# Design review: a minibinder against a Bacteroidota nucleotidyltransferase domain-containing protein

Target sequence: MRDLILDKKHIDALCQEHKVENLYLFGSVLSENYNDSSDIDILVKFSPMDLYDYFDNYLSLKDALSQYFGKEVDLVEVQALKNPILIQSINTNKYQIYGRKNPEILV

Starting binder, 79 residues: SEAEREDALLRRAKEVVKRRKEMDVAMALVYMAAIMKGSELFEERMEELIEFLREHGYPSVAREAEEILAEYRRRKAAQ

Modelled complex:
């Protein structure tokens, strides 16, 4: 996280363009083990949209975030999380970068 | 039509398999499975995707797809 630039206006624009409800950093980017070769783990919750648009929207957002950060992004959508240990870890150690502060992300 | 949209989705998933990395491929599987579970062609399309994943070097993602299909079949048989 030490090298990440989090320009609120740019992040807000990307999220609005991609129907993002909430966006979070998680994983190694929040730790002291983070380095230049690390991917950035990002969790997204999308606002409702036509189900057939989700896939293209996900890929577009991932590419845009990778371009913005200049690093590879591992983008995880909330509905794809199934591992309860991972879910609890993310809920305990996540950093919100966009959206309303609502802790009910991972149900 | 719904069938045409589902065919387009399968084609998009195959494009991802050919051009992107395993994380994107795994997410494509998750989205396709979620969208198509209500389809009468779900099993046929999942079998097609599984074979394509194996052919293009994604055996771990193919196993995930097989597990999704097996669970679907178990639930269907229990109805």
């Amino acid at each position: 996280m030490r090298d990440l630039i989090l320009d609120k206006k740019h992040i807000d624009a990307l999220c609005q363009e991609h129907k993002v409800e909430n966006l979070y950093l998680f994983g190694s980017v929040l730790s002291e083990n983070y380095n230049d070769s690390s991917d950035i783990d990002i969790l997204v919750k999308f606002s409702p949209m036509d189900l057939y648009d989700y896939f293209d929207n996900y890929l577009s957002l991932k590419d845009a975030l990778s371009q913005y950060f200049g690093k590879e992004v591992d983008l995880v959508e909330v509905q794809a999380l199934k591992n309860p240990i991972l879910i609890q870890s993310i809920n305990t150690n996540k950093y919100q970068i966009y959206g309303r502060k609502n802790p009910e992300i991972l149900v | 039509s719904e069938a045409e949209r589902e065919d387009a989705l399968l084609r998009r998933a195959k494009e991802v398999v050919k051009r992107r990395k395993e994380m994107d491929v795994a997410m494509a599987l998750v989205y396709m499975a979620a969208i198509m579970k209500g389809s009468e062609l779900f099993e046929e399309r999942m079998e097609e995707l599984i074979e394509f994943l194996r052919e293009h070097g994604y055996p771990s993602v193919a196993r995930e797809a097989e597990e999704i299909l097996a669970e679907y079949r178990r639930r269907k048989a229990a109805q």

The site on this nucleotidyltransferase domain-containing protein was a largely aromatic patch (Leu51, Tyr52, Tyr54, Phe55, Tyr58, Leu59) with a mostly acidic rim. The binder covered it with its first two helices. From helix 1, Arg5, Arg12 and Arg20 paired with target Asp50, Asp56 and Asp63. From helix 2, Asp24 paired with target Lys62, and Tyr31 lay among the aromatic rings.

All structures and outcomes here came from computational prediction, and real binding may differ. Every mutation was in the binder, and each step was compared with the best design so far, called the reference.

1. Y31P was predicted to destabilize the complex and was dropped. In helix 2, Tyr31 had rested against target Tyr54, Phe55, Tyr58 and Glu77; with proline, the binder could not be placed reliably. Losing the ring and distorting the helix probably both contributed.

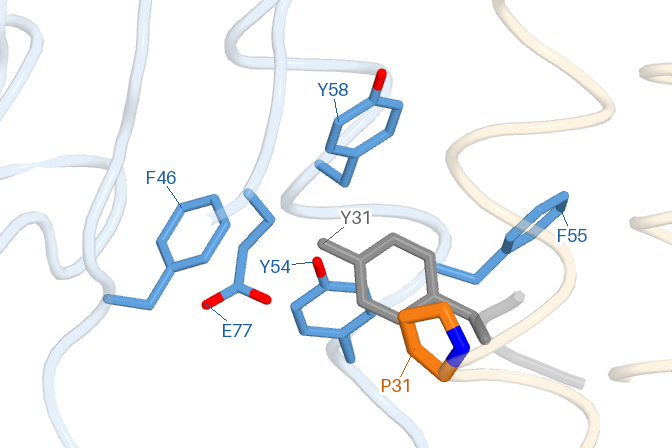
Y31P beside target Tyr54, Phe55, Tyr58 and Glu77, with the old side chain gray, the new one orange and target residues blue. Only one of the repeated predictions is pictured each time, with dashes for its possible hydrogen bonds; only those that persist from model to model count as bonds in the text.

2. R5L gave a predicted loss, so the starting design remained the reference. Arg5 in helix 1 had bridged to target Asp50 and leaned on Tyr52. Leucine cannot form that salt bridge, a plausible cause, though the mutant's position on the target was too uncertain to interpret.

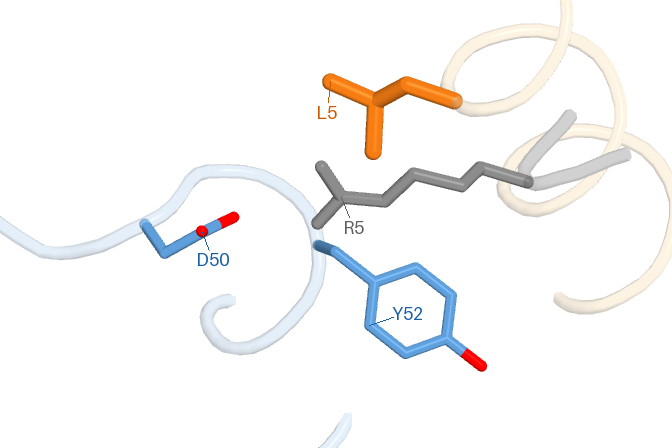
R5L with target Asp50 and Tyr52.

3. A13F brought a predicted gain and became the reference. Like the alanine before it, this helix 1 phenylalanine only grazed target Phe55. A larger hydrophobic group might suit the edge of the patch, but the contacts did not explain the gain.

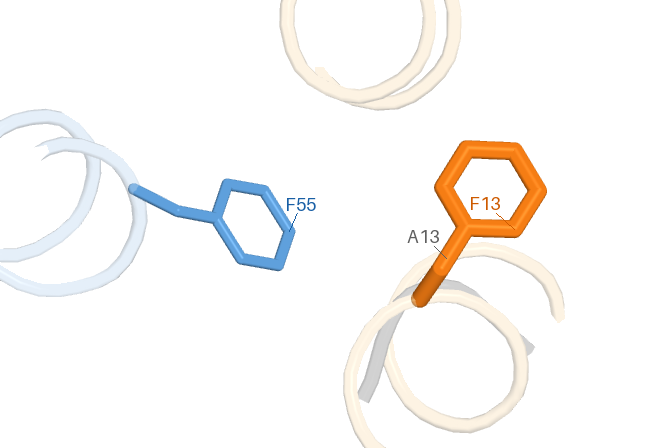
A13F near target Phe55.

4. E2F left predicted stability about unchanged and was not kept. At the start of helix 1, a hydrogen bond to target Tyr52 gave way to a glancing contact, while binder Phe13 settled against target Phe55. The two changes may have offset each other.

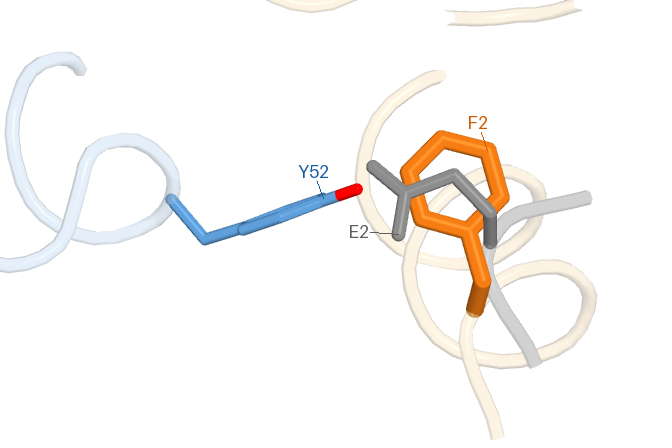
E2F near target Tyr52.

5. E6Y was predicted to stabilize the complex and joined A13F in the reference. Both the old and new helix 1 side chains only brushed target Tyr52, but binder Leu9 now met target Phe55. The benefit may therefore have come indirectly, through the seating of the helix.

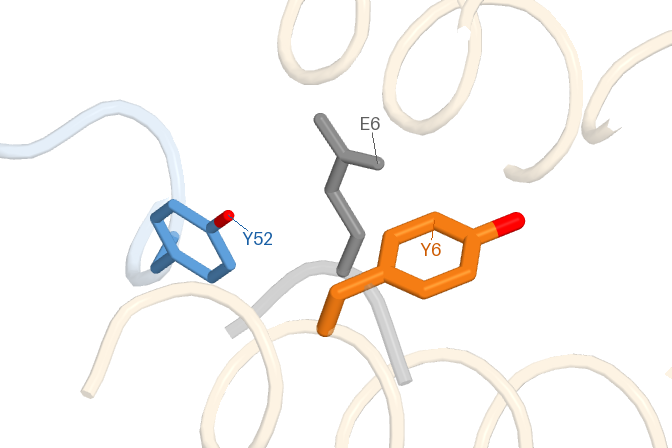
E6Y beside target Tyr52.

6. Y31F made no appreciable predicted difference, and the reference kept tyrosine. Phenylalanine preserved the packing against target Tyr54, Phe55, Tyr58 and Glu77, while giving up the Gln79 contact and the hydrogen bond to Glu77. This suggested that the ring mattered more than its hydroxyl.

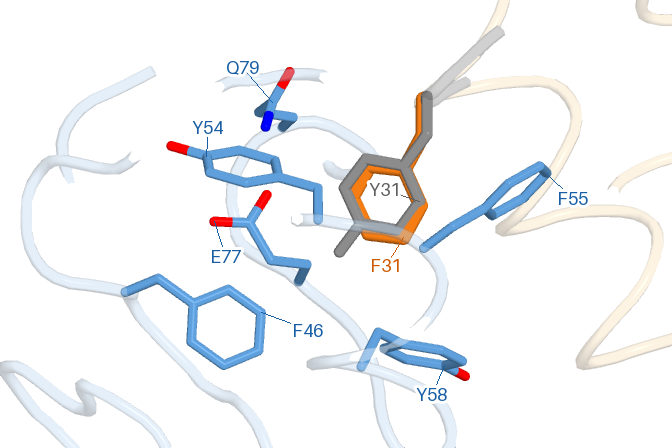
Y31F among target Tyr54, Phe55, Tyr58, Glu77 and Gln79.

7. R5Q/Y6F/M27V produced a predicted loss and was set aside. Gln5 lost the salt bridge to target Asp50 and, like Phe6, scarcely reached Tyr52. Binder Glu2 and Leu9 also lost contacts. In helix 2, Val27 kept methionine's contacts with target Tyr58 and Ala80 and added Phe55 and Glu77. A loosened helix 1 may have outweighed these additions, but no single mutation could be blamed.

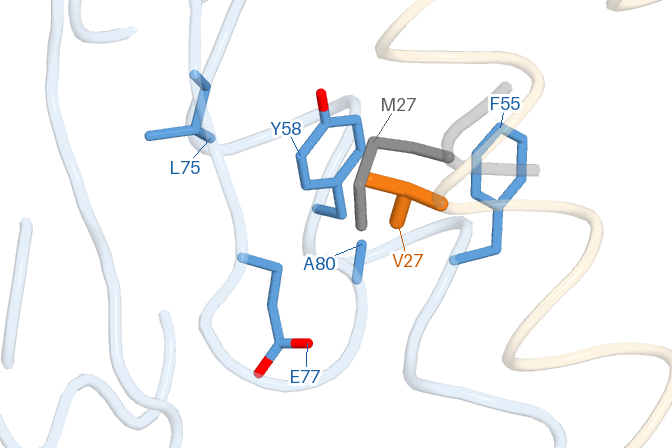
M27V with target Phe55, Tyr58, Glu77 and Ala80.

8. R5L, now on the A13F/E6Y reference, was again predicted to destabilize the complex and was discarded. Leucine still lay against target Tyr52, but the Asp50 salt bridge was gone. Binder Glu2 also lost its hydrogen bond to Tyr52, and Leu9 left target Phe55. Hydrophobic contact alone apparently could not replace arginine here.

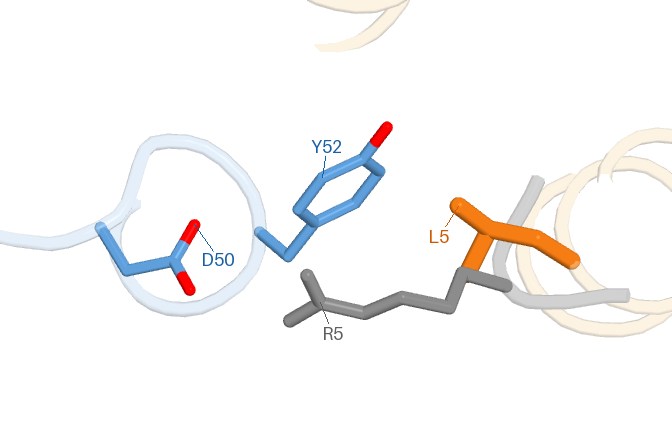
R5L beside target Asp50 and Tyr52.

9. F13S caused a large predicted loss, so phenylalanine stayed. Although Phe13 made only marginal contact with target Phe55, the serine variant had no dependable binding arrangement. With alanine also inferior, hydrophobic bulk seemed useful here, perhaps to support the binder's helices. Direct contact did not account for the size of the loss.

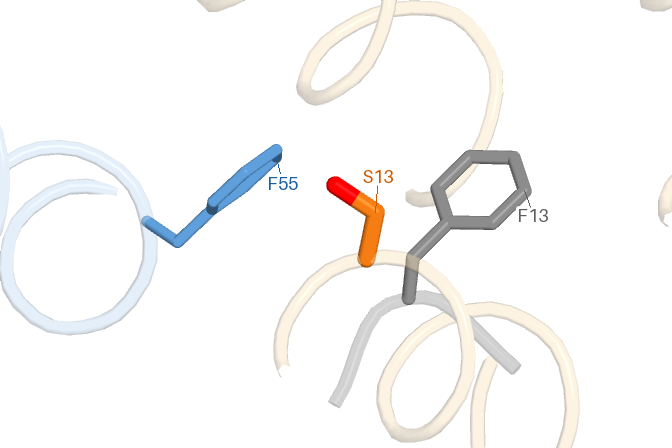
F13S near target Phe55.

10. R20P was predicted to destabilize the complex and was not retained. Arg20, late in helix 1, had touched target Leu59 and paired with Asp63; proline made no lasting contact. Binder Arg19 took over Asp63 but came close to the similarly charged target Lys62. Contacts from binder Glu2, Met23 and Tyr31 were also lost, consistent with a disturbed backbone.

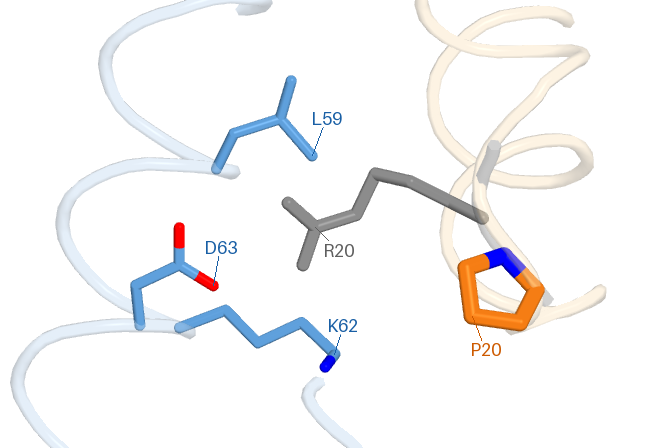
R20P with target Leu59, Lys62 and Asp63.

11. Y31F/I35P came out as a predicted loss, leaving the reference in place. Phe31 made the same contacts as in step 6, and Pro35, in the loop after helix 2, retained isoleucine's contacts with target Leu51 and Tyr52. Since Y31F alone had been neutral, the proline or the combination was the likely cause, though the contacts did not show why.

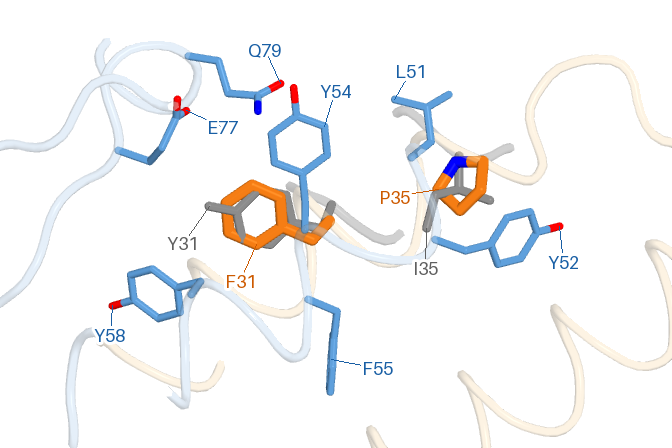
Y31F/I35P with target Leu51, Tyr52, Tyr54, Phe55, Tyr58 and Glu77.

12. K21R was predicted to be roughly neutral and was not adopted. In the loop between helices 1 and 2, lysine already paired with target Glu72. Arginine added salt bridges to Asp39 and Asp74, perhaps too exposed to water to yield a net benefit.

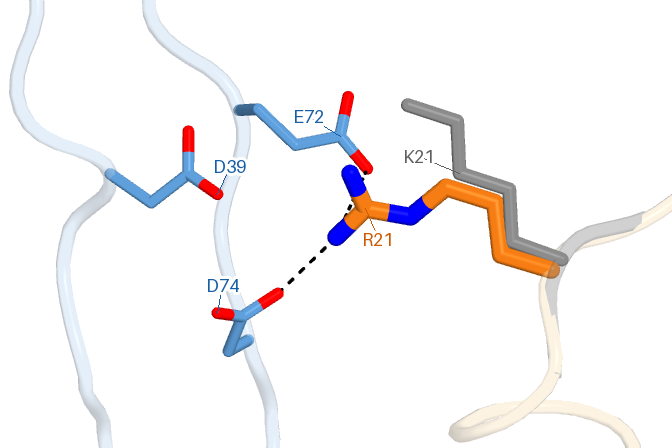
K21R with target Asp39, Glu72 and Asp74.

13. E22R/I35P yielded a predicted gain, and both mutations entered the reference. Loop residue Glu22 had made no consistent contact, whereas Arg22 bridged target Asp39 and Glu72, despite the nearby positive Lys62. Pro35 kept target Leu51 but lost Tyr52. The binder shifted: its Phe13, Val16 and Asp24 gained contacts with target Asp56, Leu59 and Tyr58, respectively, while its Arg5 left Asp50 and its Leu9 and Arg12 left Phe55. Reversing a charge beside the acidic rim was the likelier source of the gain, but E22R was never tested alone.

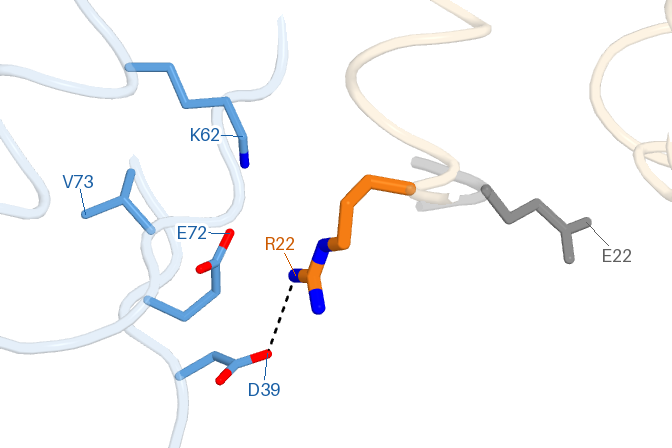
E22R with target Asp39, Lys62, Glu72 and Val73.

14. R20G/L29F/M32S was predicted to destabilize the complex greatly and was rejected. Gly20 lost the salt bridge to target Asp63. In helix 2, Phe29 touched target Phe55 as leucine had, while Ser32 kept Tyr54 but lost Phe55. Binder Val16 also left Phe55. The missing charge pair, glycine's flexibility and poorer cover of Phe55 could each have contributed.

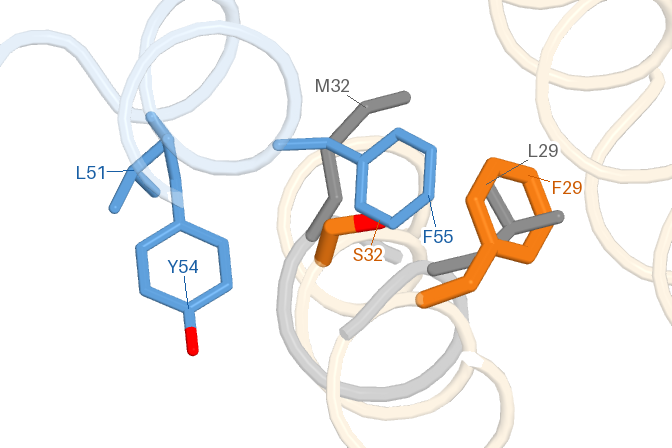
M32S and L29F with target Leu51, Tyr54 and Phe55.

15. Y72F registered neither a clear predicted gain nor a loss and was not carried forward. Neither ring at this helix 4 position engaged the target consistently, so the hydroxyl appeared dispensable. Elsewhere, binder Met27 gained packing with target Ala80, and binder Asp24 lost packing with Lys62.

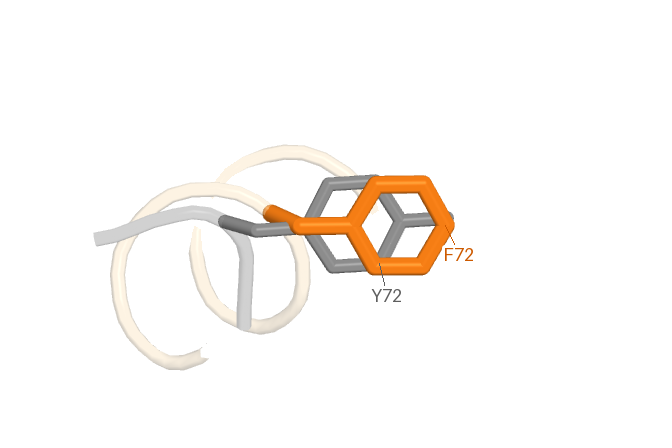
Y72F, with no target residue near enough to draw.

16. Y31F/A33V/E44R was predicted to stabilize the complex and became the reference. Phe31 lost a hydrogen bond to the backbone of target Gln79, stayed against Tyr54, Gln79 and Ala80, and added Glu77. Binder Met32 left Tyr54. Positions 33 in helix 2 and 44 in helix 3 had no persistent target contact before or after, so any effect from them may have arisen within the binder. The gain could not be assigned to one mutation.

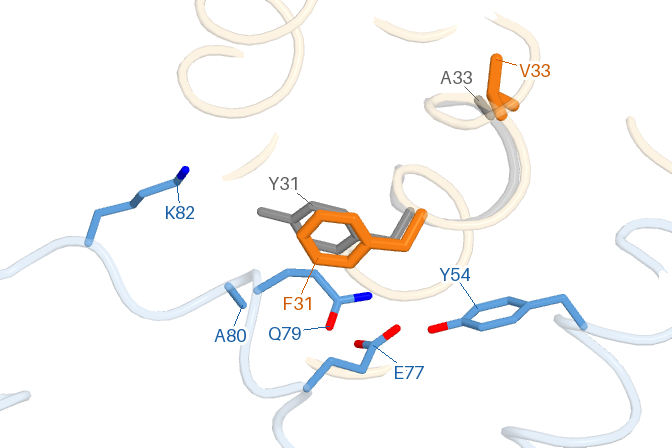
Y31F and A33V with target Tyr54, Glu77, Gln79, Ala80 and Lys82.

The best design came from step 16. It carried E6Y/A13F/E22R/Y31F/A33V/I35P/E44R and showed a large predicted gain over the start, with a confidently modelled interface.

Final binder: SEAERYDALLRRFKEVVKRRKRMDVAMALVFMVAPMKGSELFERRMEELIEFLREHGYPSVAREAEEILAEYRRRKAAQ

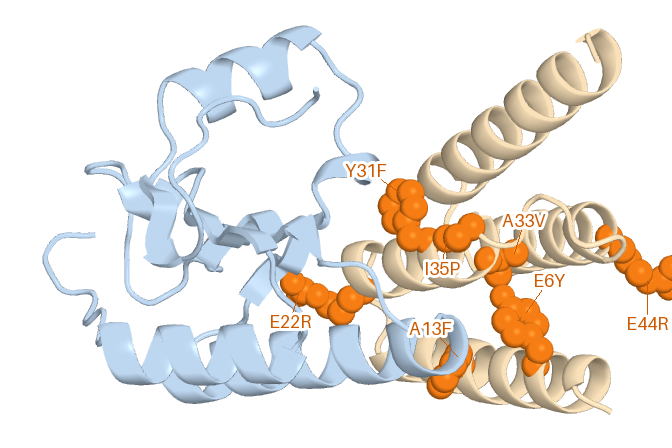
The whole final complex, with the target pale blue, the binder pale orange and side chains that differ from the start as orange spheres.

The predictions favored hydrophobic cover over the target's aromatic patch. In the final model, binder Phe13, Val16, Val25, Ala28 and Leu29 surrounded target Phe55, while binder Glu2, Arg5, Tyr6 and Leu9 gathered around Tyr52. Single mutations supported a bulky hydrophobic residue at 13, tyrosine over glutamate at 6, and an aromatic ring at 31, with or without a hydroxyl.

At the rim, the predictions favored complementary charges: binder Arg12 facing target Asp56, Arg20 facing Asp63, Arg22 facing Asp39 and Glu72, and Asp24 facing Lys62, although positions 12 and 24 were never varied. Arginine was also preferred at 5, but this was tested only before the shift that removed its salt bridge. Extra salt bridges from position 21 brought no clear benefit. The changes to avoid were serine at 13, leucine at 5 and proline at helical positions 20 and 31. Proline at loop position 35 appeared in both a predicted loss and a predicted gain, so its own value remained uncertain.